# Minibinder variants against a 4Fe-4S ferredoxin-type domain-containing protein

The target was a 4Fe-4S ferredoxin-type domain-containing protein from Alphaproteobacteria.

Target sequence: MGPEKLAALSRRVEAVGFLILGGFHTQPGHAGEGGDTGEGGDTGERFPRAGDGRVARTLILAGNAGPALWRAFRAAPEASDGAPDPLDRYTRRTLGAVAGASGLAVVFPFDRPWWPFQSWALAVGGFSQSPMGVLAHHRYGPWAGLRAAFVSGERFAAFAQDGTPGPCPACEEKPCIAACPAHALGPRGYDVPRCLAHLAATPGPACLSGCLARVACPWGMPYRQQEEQARFHMRAFTAWDTGSANKGT

Starting binder sequence: FTFEDYVMQHKDDVESLKKLIKAMKLPLPGNEKILKILDQLLEKDEFDEEDVEKILDIAQEKFGSAF

The predicted pose of the binder on its target:
Amino acid sequence: MGPEKLAALSRRVEAVGFLILGGFHTQPGHAGEGGDTGEGGDTGERFPRAGDGRVARTLILAGNAGPALWRAFRAAPEASDGAPDPLDRYTRRTLGAVAGASGLAVVFPFDRPWWPFQSWALAVGGFSQSPMGVLAHHRYGPWAGLRAAFVSGERFAAFAQDGTPGPCPACEEKPCIAACPAHALGPRGYDVPRCLAHLAATPGPACLSGCLARVACPWGMPYRQQEEQARFHMRAFTAWDTGSANKGT
Amino acid sequence: FTFEDYVMQHKDDVESLKKLIKAMKLPLPGNEKILKILDQLLEKDEFDEEDVEKILDIAQEKFGSAF
Repeated sequence: MGPEKLAALSRRVEAVGFLILGGFHTQPGHAGEGGDTGEGGDTGERFPRAGDGRVARTLILAGNAGPALWRAFRAAPEASDGAPDPLDRYTRRTLGAVAGASGLAVVFPFDRPWWPFQSWALAVGGFSQSPMGVLAHHRYGPWAGLRAAFVSGERFAAFAQDGTPGPCPACEEKPCIAACPAHALGPRGYDVPRCLAHLAATPGPACLSGCLARVACPWGMPYRQQEEQARFHMRAFTAWDTGSANKGT
Repeated sequence: FTFEDYVMQHKDDVESLKKLIKAMKLPLPGNEKILKILDQLLEKDEFDEEDVEKILDIAQEKFGSAF
């Protein structure tokens, strides 16, 4: 895939409210070494097959940051049709069509079998582990959502790994930790059970308007979620009976 | 970040998964089938792959991503 086709992919992804976060080559060594044998053995991390059944050679990560996804989603039929998982359905419909138009396979974080999207984001570069459970990006902070991965059996020159570090190793203060009212964040990561217990025990917690720890992060401030989007995600995160149409991202 | 990410990060840590299971019951107002499955999981000393899949299914069905 040349620069013109990558630019077309980026435009198609952006037209539906997402952005390309980067990519990486899934095979060790160089493109001509392994040949196309199908299941080329485990490279330490399983990857989806390309659309033509070939072994994956390039993975391209797509996600969102800033207001574009929410604006596009709110205008989409999934946002108002009353069916469950409206953002996941929007994402599958729109990025599925982009993949088809681009000759790429696509997988999503809500697919089964489960795919290790955070591991893929770390391989892309620019991300680091964070105390908040989400990864933190050098440009987008904790606001880069992981939404899809495109897969090709072709090795694309454009996606040499990015060596840019994520922000958290250089962040000594980690204001996210202190900002969590549940004290659910620390050097060992995000204690989801403790967070959920706090939310269940606290009438009307401020966290329902968006994660206070995430907002305290100084990285990616221009890419913060609008309150309406943050409430949508927190309602989905805290819902427990599946009779609701609000499940999913 | 999703609950699936948490479950898979802790798939070999039965105590962390039990804490999650207990927390998932707190906001669960009456799905008796799901509550029974969670109670059965809490009785086990270790989780195999099928047990982890049950936890993933419940997490995905009940909870969304915070993002």

All structures and outcomes here were computed, and none was measured.

## E4A and N31E

With E4A and N31E, the binder was predicted to bind more tightly than the starting design. Position 4, in the first helix, grazed target W114 before and after, while loop residue 31 came just within reach of target G243. Binder P27 lost its contact with target W240, and binder Q60 its hydrogen bond to target F110. The contacts did not explain the gain. Both edits were carried forward in the running best.

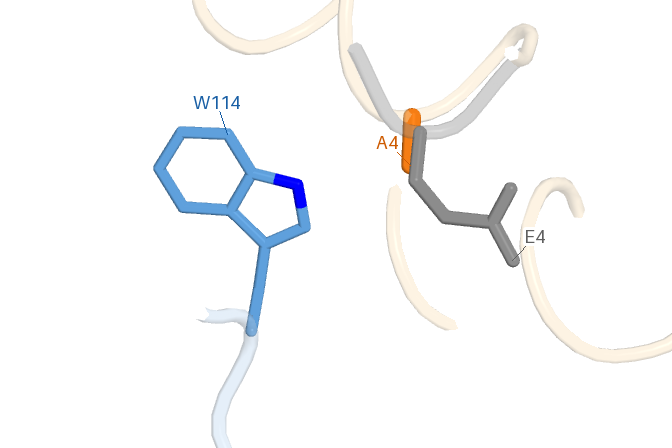
E4A beside target W114, with the old side chain in gray, the new one in orange and the target in blue. In every panel, a dashed line is a polar contact in that particular model; a bond that most other predictions lack is treated as absent in the text.

## D5E and F63M

D5E with F63M gave a variant predicted to bind far more weakly than the running best. The longer acid at position 5 moved its hydrogen bond from target W114 to Q118. In the binder's C-terminal loop, F63 had rested on target T238 and A239, whereas methionine lay against W240. Either change could have been costly.

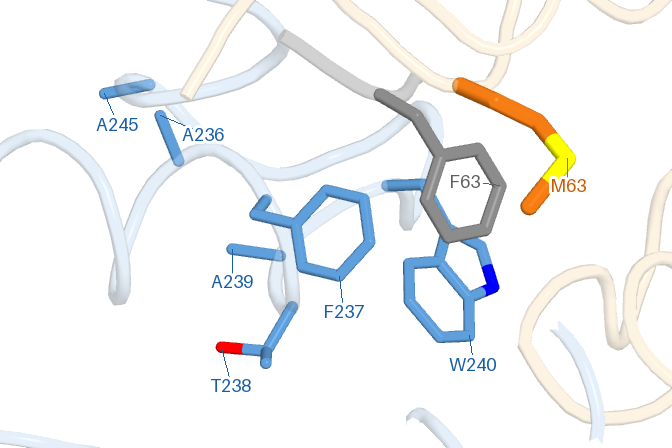
F63M with target T238, A239, W240 and their neighbors.

## F1Y and L26F

The variant carrying F1Y and L26F was predicted to bind much more weakly. At the N-terminus, tyrosine kept the contacts with target G133, V134 and Y190 but lost V192. In the second helix, L26 had touched target A197, and the bulkier phenylalanine found no stable partner.

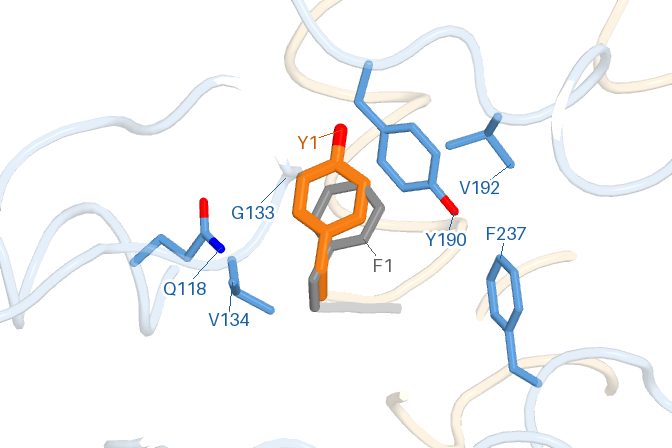
F1Y among target G133, V134, Y190 and V192.

## M8E

M8E alone was predicted to make the design bind far more weakly. Both side chains lay against target W114 from the first helix, so the contacts offered no clear explanation. Placing a carboxylate against the largely nonpolar indole may have carried a desolvation cost.

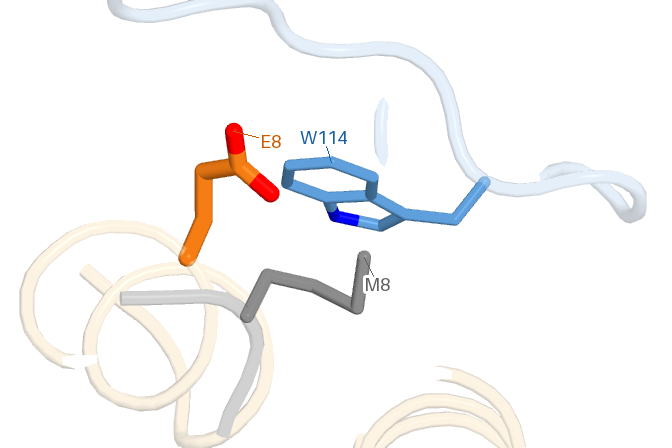
M8E next to target W114.

## F1W and F3K

Combining F1W and F3K left the binder predicted to bind far more weakly, and it could not be placed reliably on the target. Binder F3 had sat against target V192, L196 and F237, a hydrophobic patch that probably suited lysine poorly. The larger ring at position 1 may also have contributed.

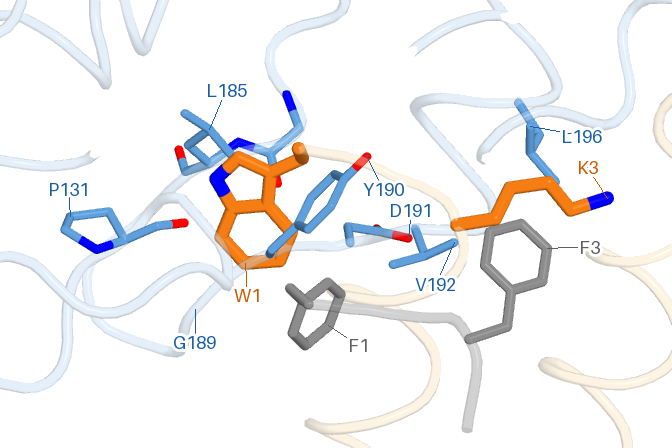
F1W and F3K laid onto the earlier design's pose, near target Y190, V192 and L196.

## A23I

The A23I variant was predicted to bind more weakly. From the second helix, alanine had fitted against target P193 and L196, and isoleucine also reached W240. However, the binder shifted, losing the hydrogen bond from its D5 to target W114 and the contact of its F63 with target T238. The branched side chain seemed too bulky for this close approach.

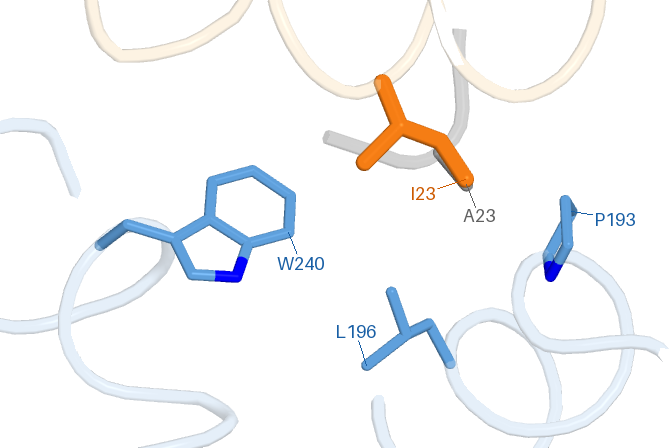
A23I with target P193, L196 and W240.

## F1L

With F1L as its only edit, the binder was predicted to bind much more weakly. Phenylalanine had spanned target G133, V134, Y190 and V192, while leucine held none of them consistently. In this background, hydrophobicity alone apparently could not replace a broad, flat ring.

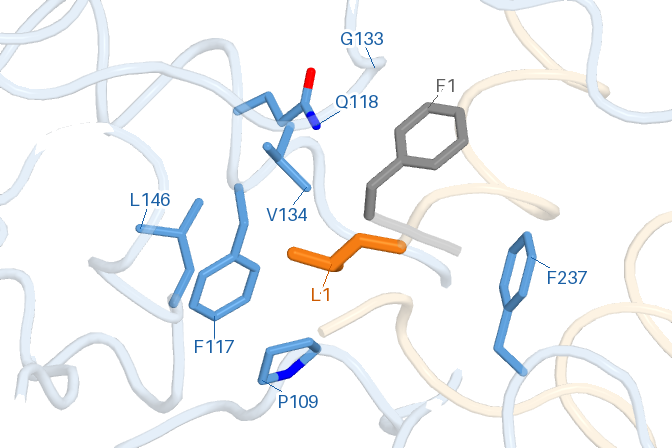
F1L with target residues including G133, V134 and F237.

## F3R and F67I

F3R and F67I together produced a variant predicted to bind far more weakly, with no dependable bound arrangement. Binder F67, the last residue, had leaned on target V134 and R214. Position 3 again received a charge where it had faced hydrophobic residues, a plausible cause that was never tested alone.

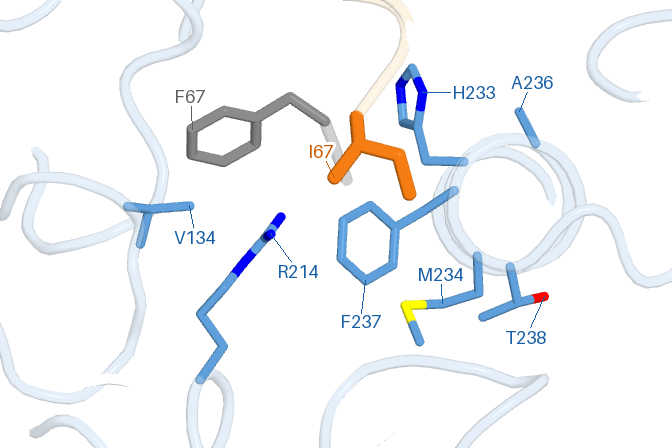
F67I laid onto the earlier design's pose, near target V134, R214 and H233.

## Y6I and M24I

The pair Y6I and M24I was also predicted to bind far more weakly, and its position on the target was uncertain. Binder Y6, in the first helix, had covered target V192 and P193, whereas M24, in the second, had only brushed target L196. Losing the tyrosine ring therefore seemed the likelier cause.

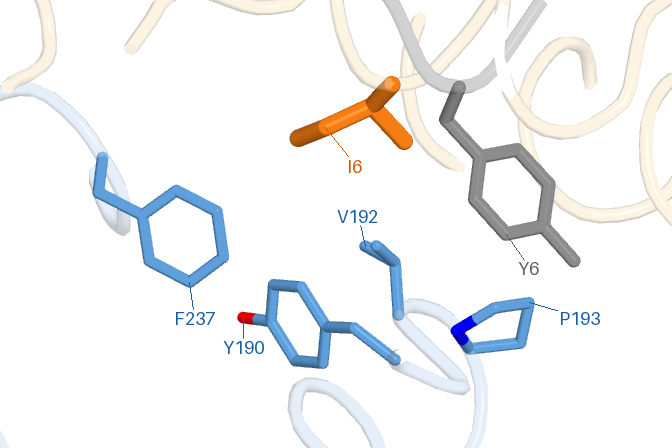
Y6I with target Y190, V192, P193 and F237.

## P27H and F67T

With P27H and F67T, the binder was predicted to bind far more tightly. At the end of the second helix, proline had touched target A239. Histidine settled among target L196, L199, A200 and T238 and hydrogen-bonded to the backbones of L196 and T238, which a proline side chain cannot do.

At position 67, threonine kept the contacts with target V134 and R214, and its backbone bonded to target R147 and H233, perhaps because the smaller side chain let the chain end sit closer. Neither edit was isolated, and both joined the running best.

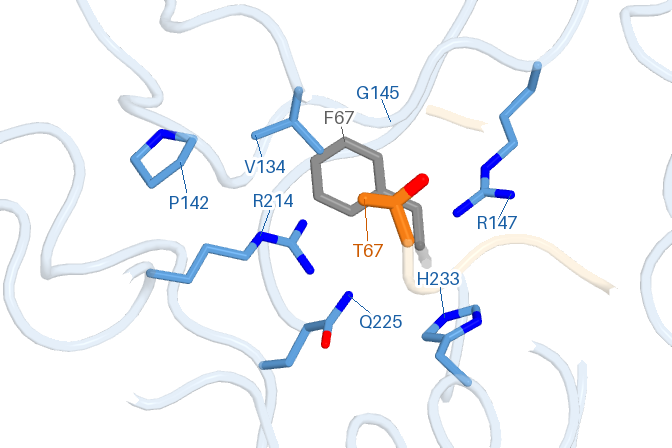
F67T among target V134, R147, R214 and H233.

## F1Y and S16E

A variant with F1Y and S16E was predicted to bind about as tightly as the running best, and was not kept. Tyrosine retained target G133, V134 and Y190 and exchanged V192 for Q118. In the second helix, S16 had skimmed target P193, while glutamate sat near the like charge of target D191. Tyrosine thus appeared tolerable, casting suspicion on L26F in the earlier pairing, although the background had changed.

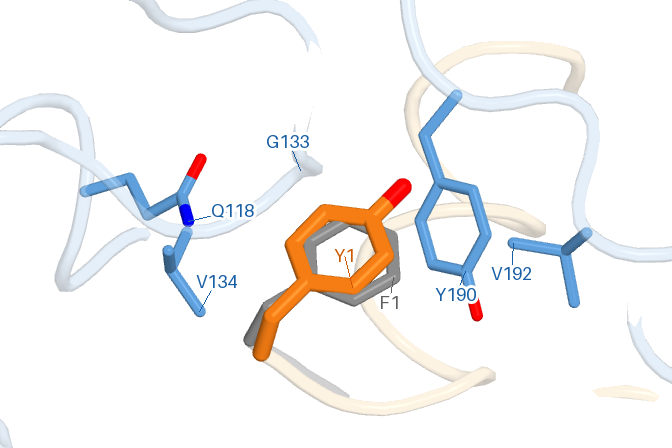
F1Y with target Q118, G133, V134, Y190 and V192.

## D5Y

D5Y alone gave a design predicted to bind more tightly, which became the running best. Aspartate had hydrogen-bonded to target W114; tyrosine instead lay along target Q118 and bonded to its backbone. The binder's N-terminus also rearranged: T2 gained target Y190 and F237, A4 settled onto target W114, and F1 released target G133, V134 and Y190. These new contacts may have made up for those of F1.

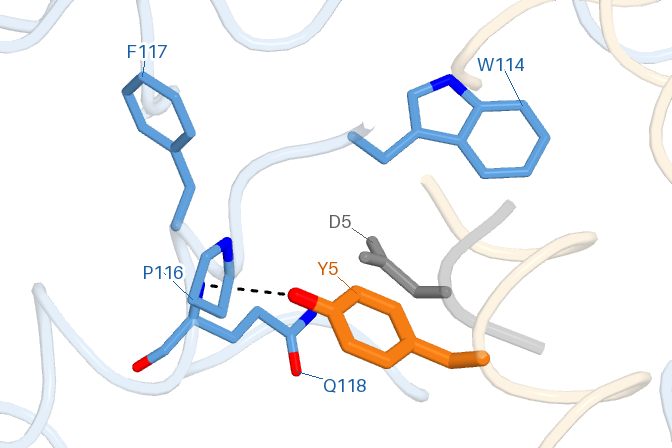
D5Y beside target W114, P116, F117 and Q118.

## Y5H and H27N

After Y5H and H27N, the binder was predicted to bind much more weakly. Histidine at position 5 scarcely reached target Q118 and lost the backbone bond. Asparagine at 27 still bonded to target L196 and touched F237 and T238, but lost the bond to T238 and the packing against L196, L199 and A200. The whole binder shifted, and both replacements may have been too small for their sites.

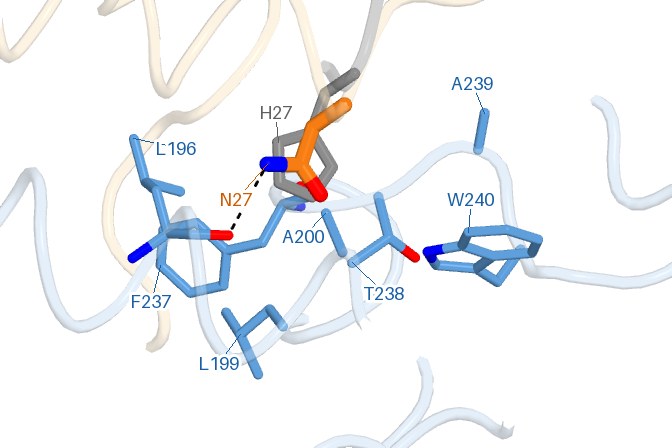
H27N among target L196, L199, A200, F237 and T238.

## M24N and A66W

The M24N and A66W variant was predicted to bind far more weakly. Position 24 remained at the fringe of target L196. In the C-terminal loop, tryptophan kept target F237 and added V134, but lost the bond from alanine's backbone to target R214. Hydrogen bonds from binder Q60, K62 and T67 to target R112, T242 and H233, respectively, were also lost. The large ring may have distorted the loop, though M24N could have disturbed the binder's own fold.

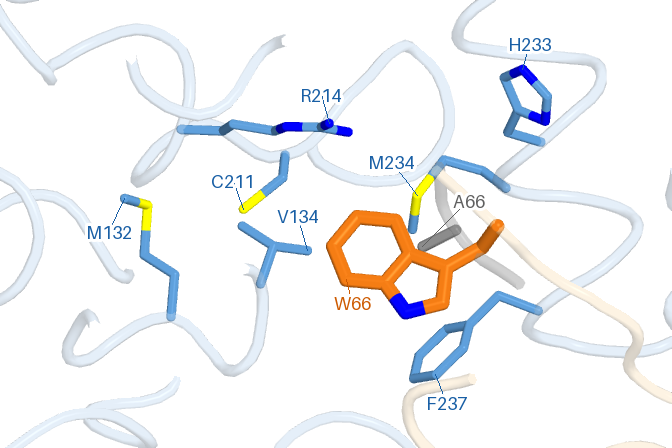
A66W with target V134, R214, H233 and F237.

## P29Y

On its own, P29Y left the design predicted to bind more weakly. This loop proline had lightly touched target G243 and A245. Tyrosine rested on target S244, but binder T2 lost target F237 and binder L20 lost target P193. Proline's rigidity may have helped position the neighboring helices.

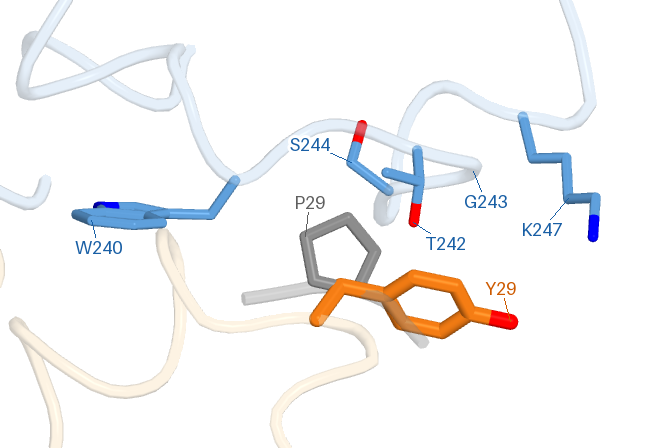
P29Y near target W240, G243 and S244.

## L20P and L26Y

Together, L20P and L26Y gave a binder predicted to bind far more weakly, with no convincing placement on the target. Binder L20 had contacted target P193, and L26 had covered target A197 and A200. Proline probably disrupted the second helix, and tyrosine may have been too large at 26, as phenylalanine may have been earlier.

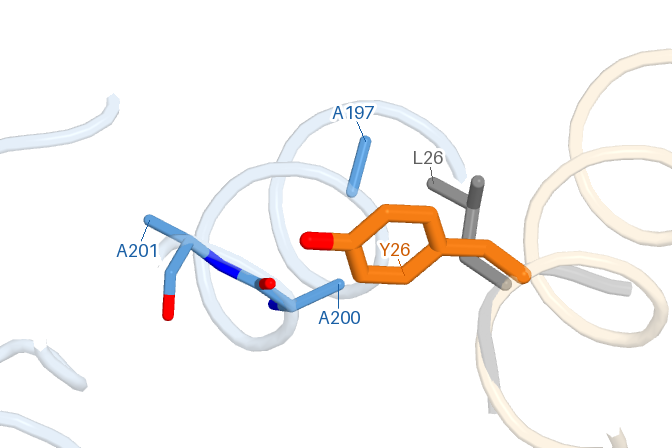
L26Y laid onto the earlier design's pose, beside target A197, A200 and A201.

## The design with E4A, D5Y, P27H, N31E and F67T

The best design overall carried these five edits and was predicted to bind far more tightly than the start, with a confidently modelled interface.

Final sequence: FTFAYYVMQHKDDVESLKKLIKAMKLHLPGEEKILKILDQLLEKDEFDEEDVEKILDIAQEKFGSAT

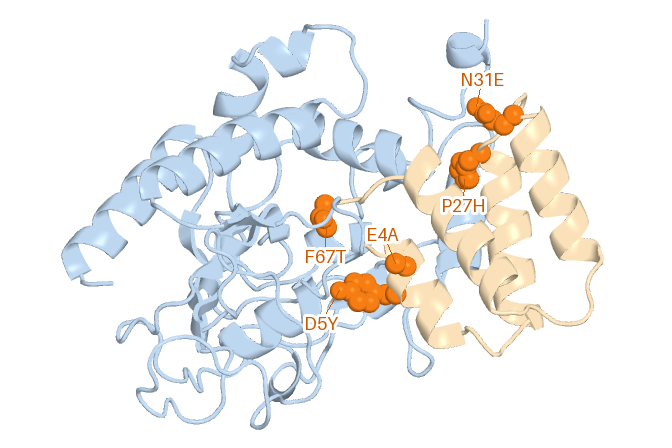
The whole final complex, with the target in pale blue, the binder in pale orange and side chains differing from the start as orange spheres.

## What the target wanted from a binder

The predictions favored hydrophobic cover for target V192, P193, L196, A197, A200 and F237. The binder supplied it with aromatic F3 and Y6, leucines at 20 and 26, and a small alanine at 23. They also favored rings that both packed and hydrogen-bonded to the target backbone: tyrosine at 5 and histidine at 27, the latter tested only in paired edits.

In the binder's C-terminal loop, the favored arrangement put F63 against target T238 and A239, with small residues at 64, 66 and 67 making backbone hydrogen bonds. Binder D57 and Q60 added polar contacts with target R112.

Single edits argued against glutamate at binder position 8, isoleucine at 23, tyrosine at 29 and, before the N-terminus rearranged, leucine at 1. Paired edits suggested, less firmly, avoiding positive charge at 3, proline at 20, aromatic bulk at 26 or 66, and smaller side chains at 5, 6 or 27.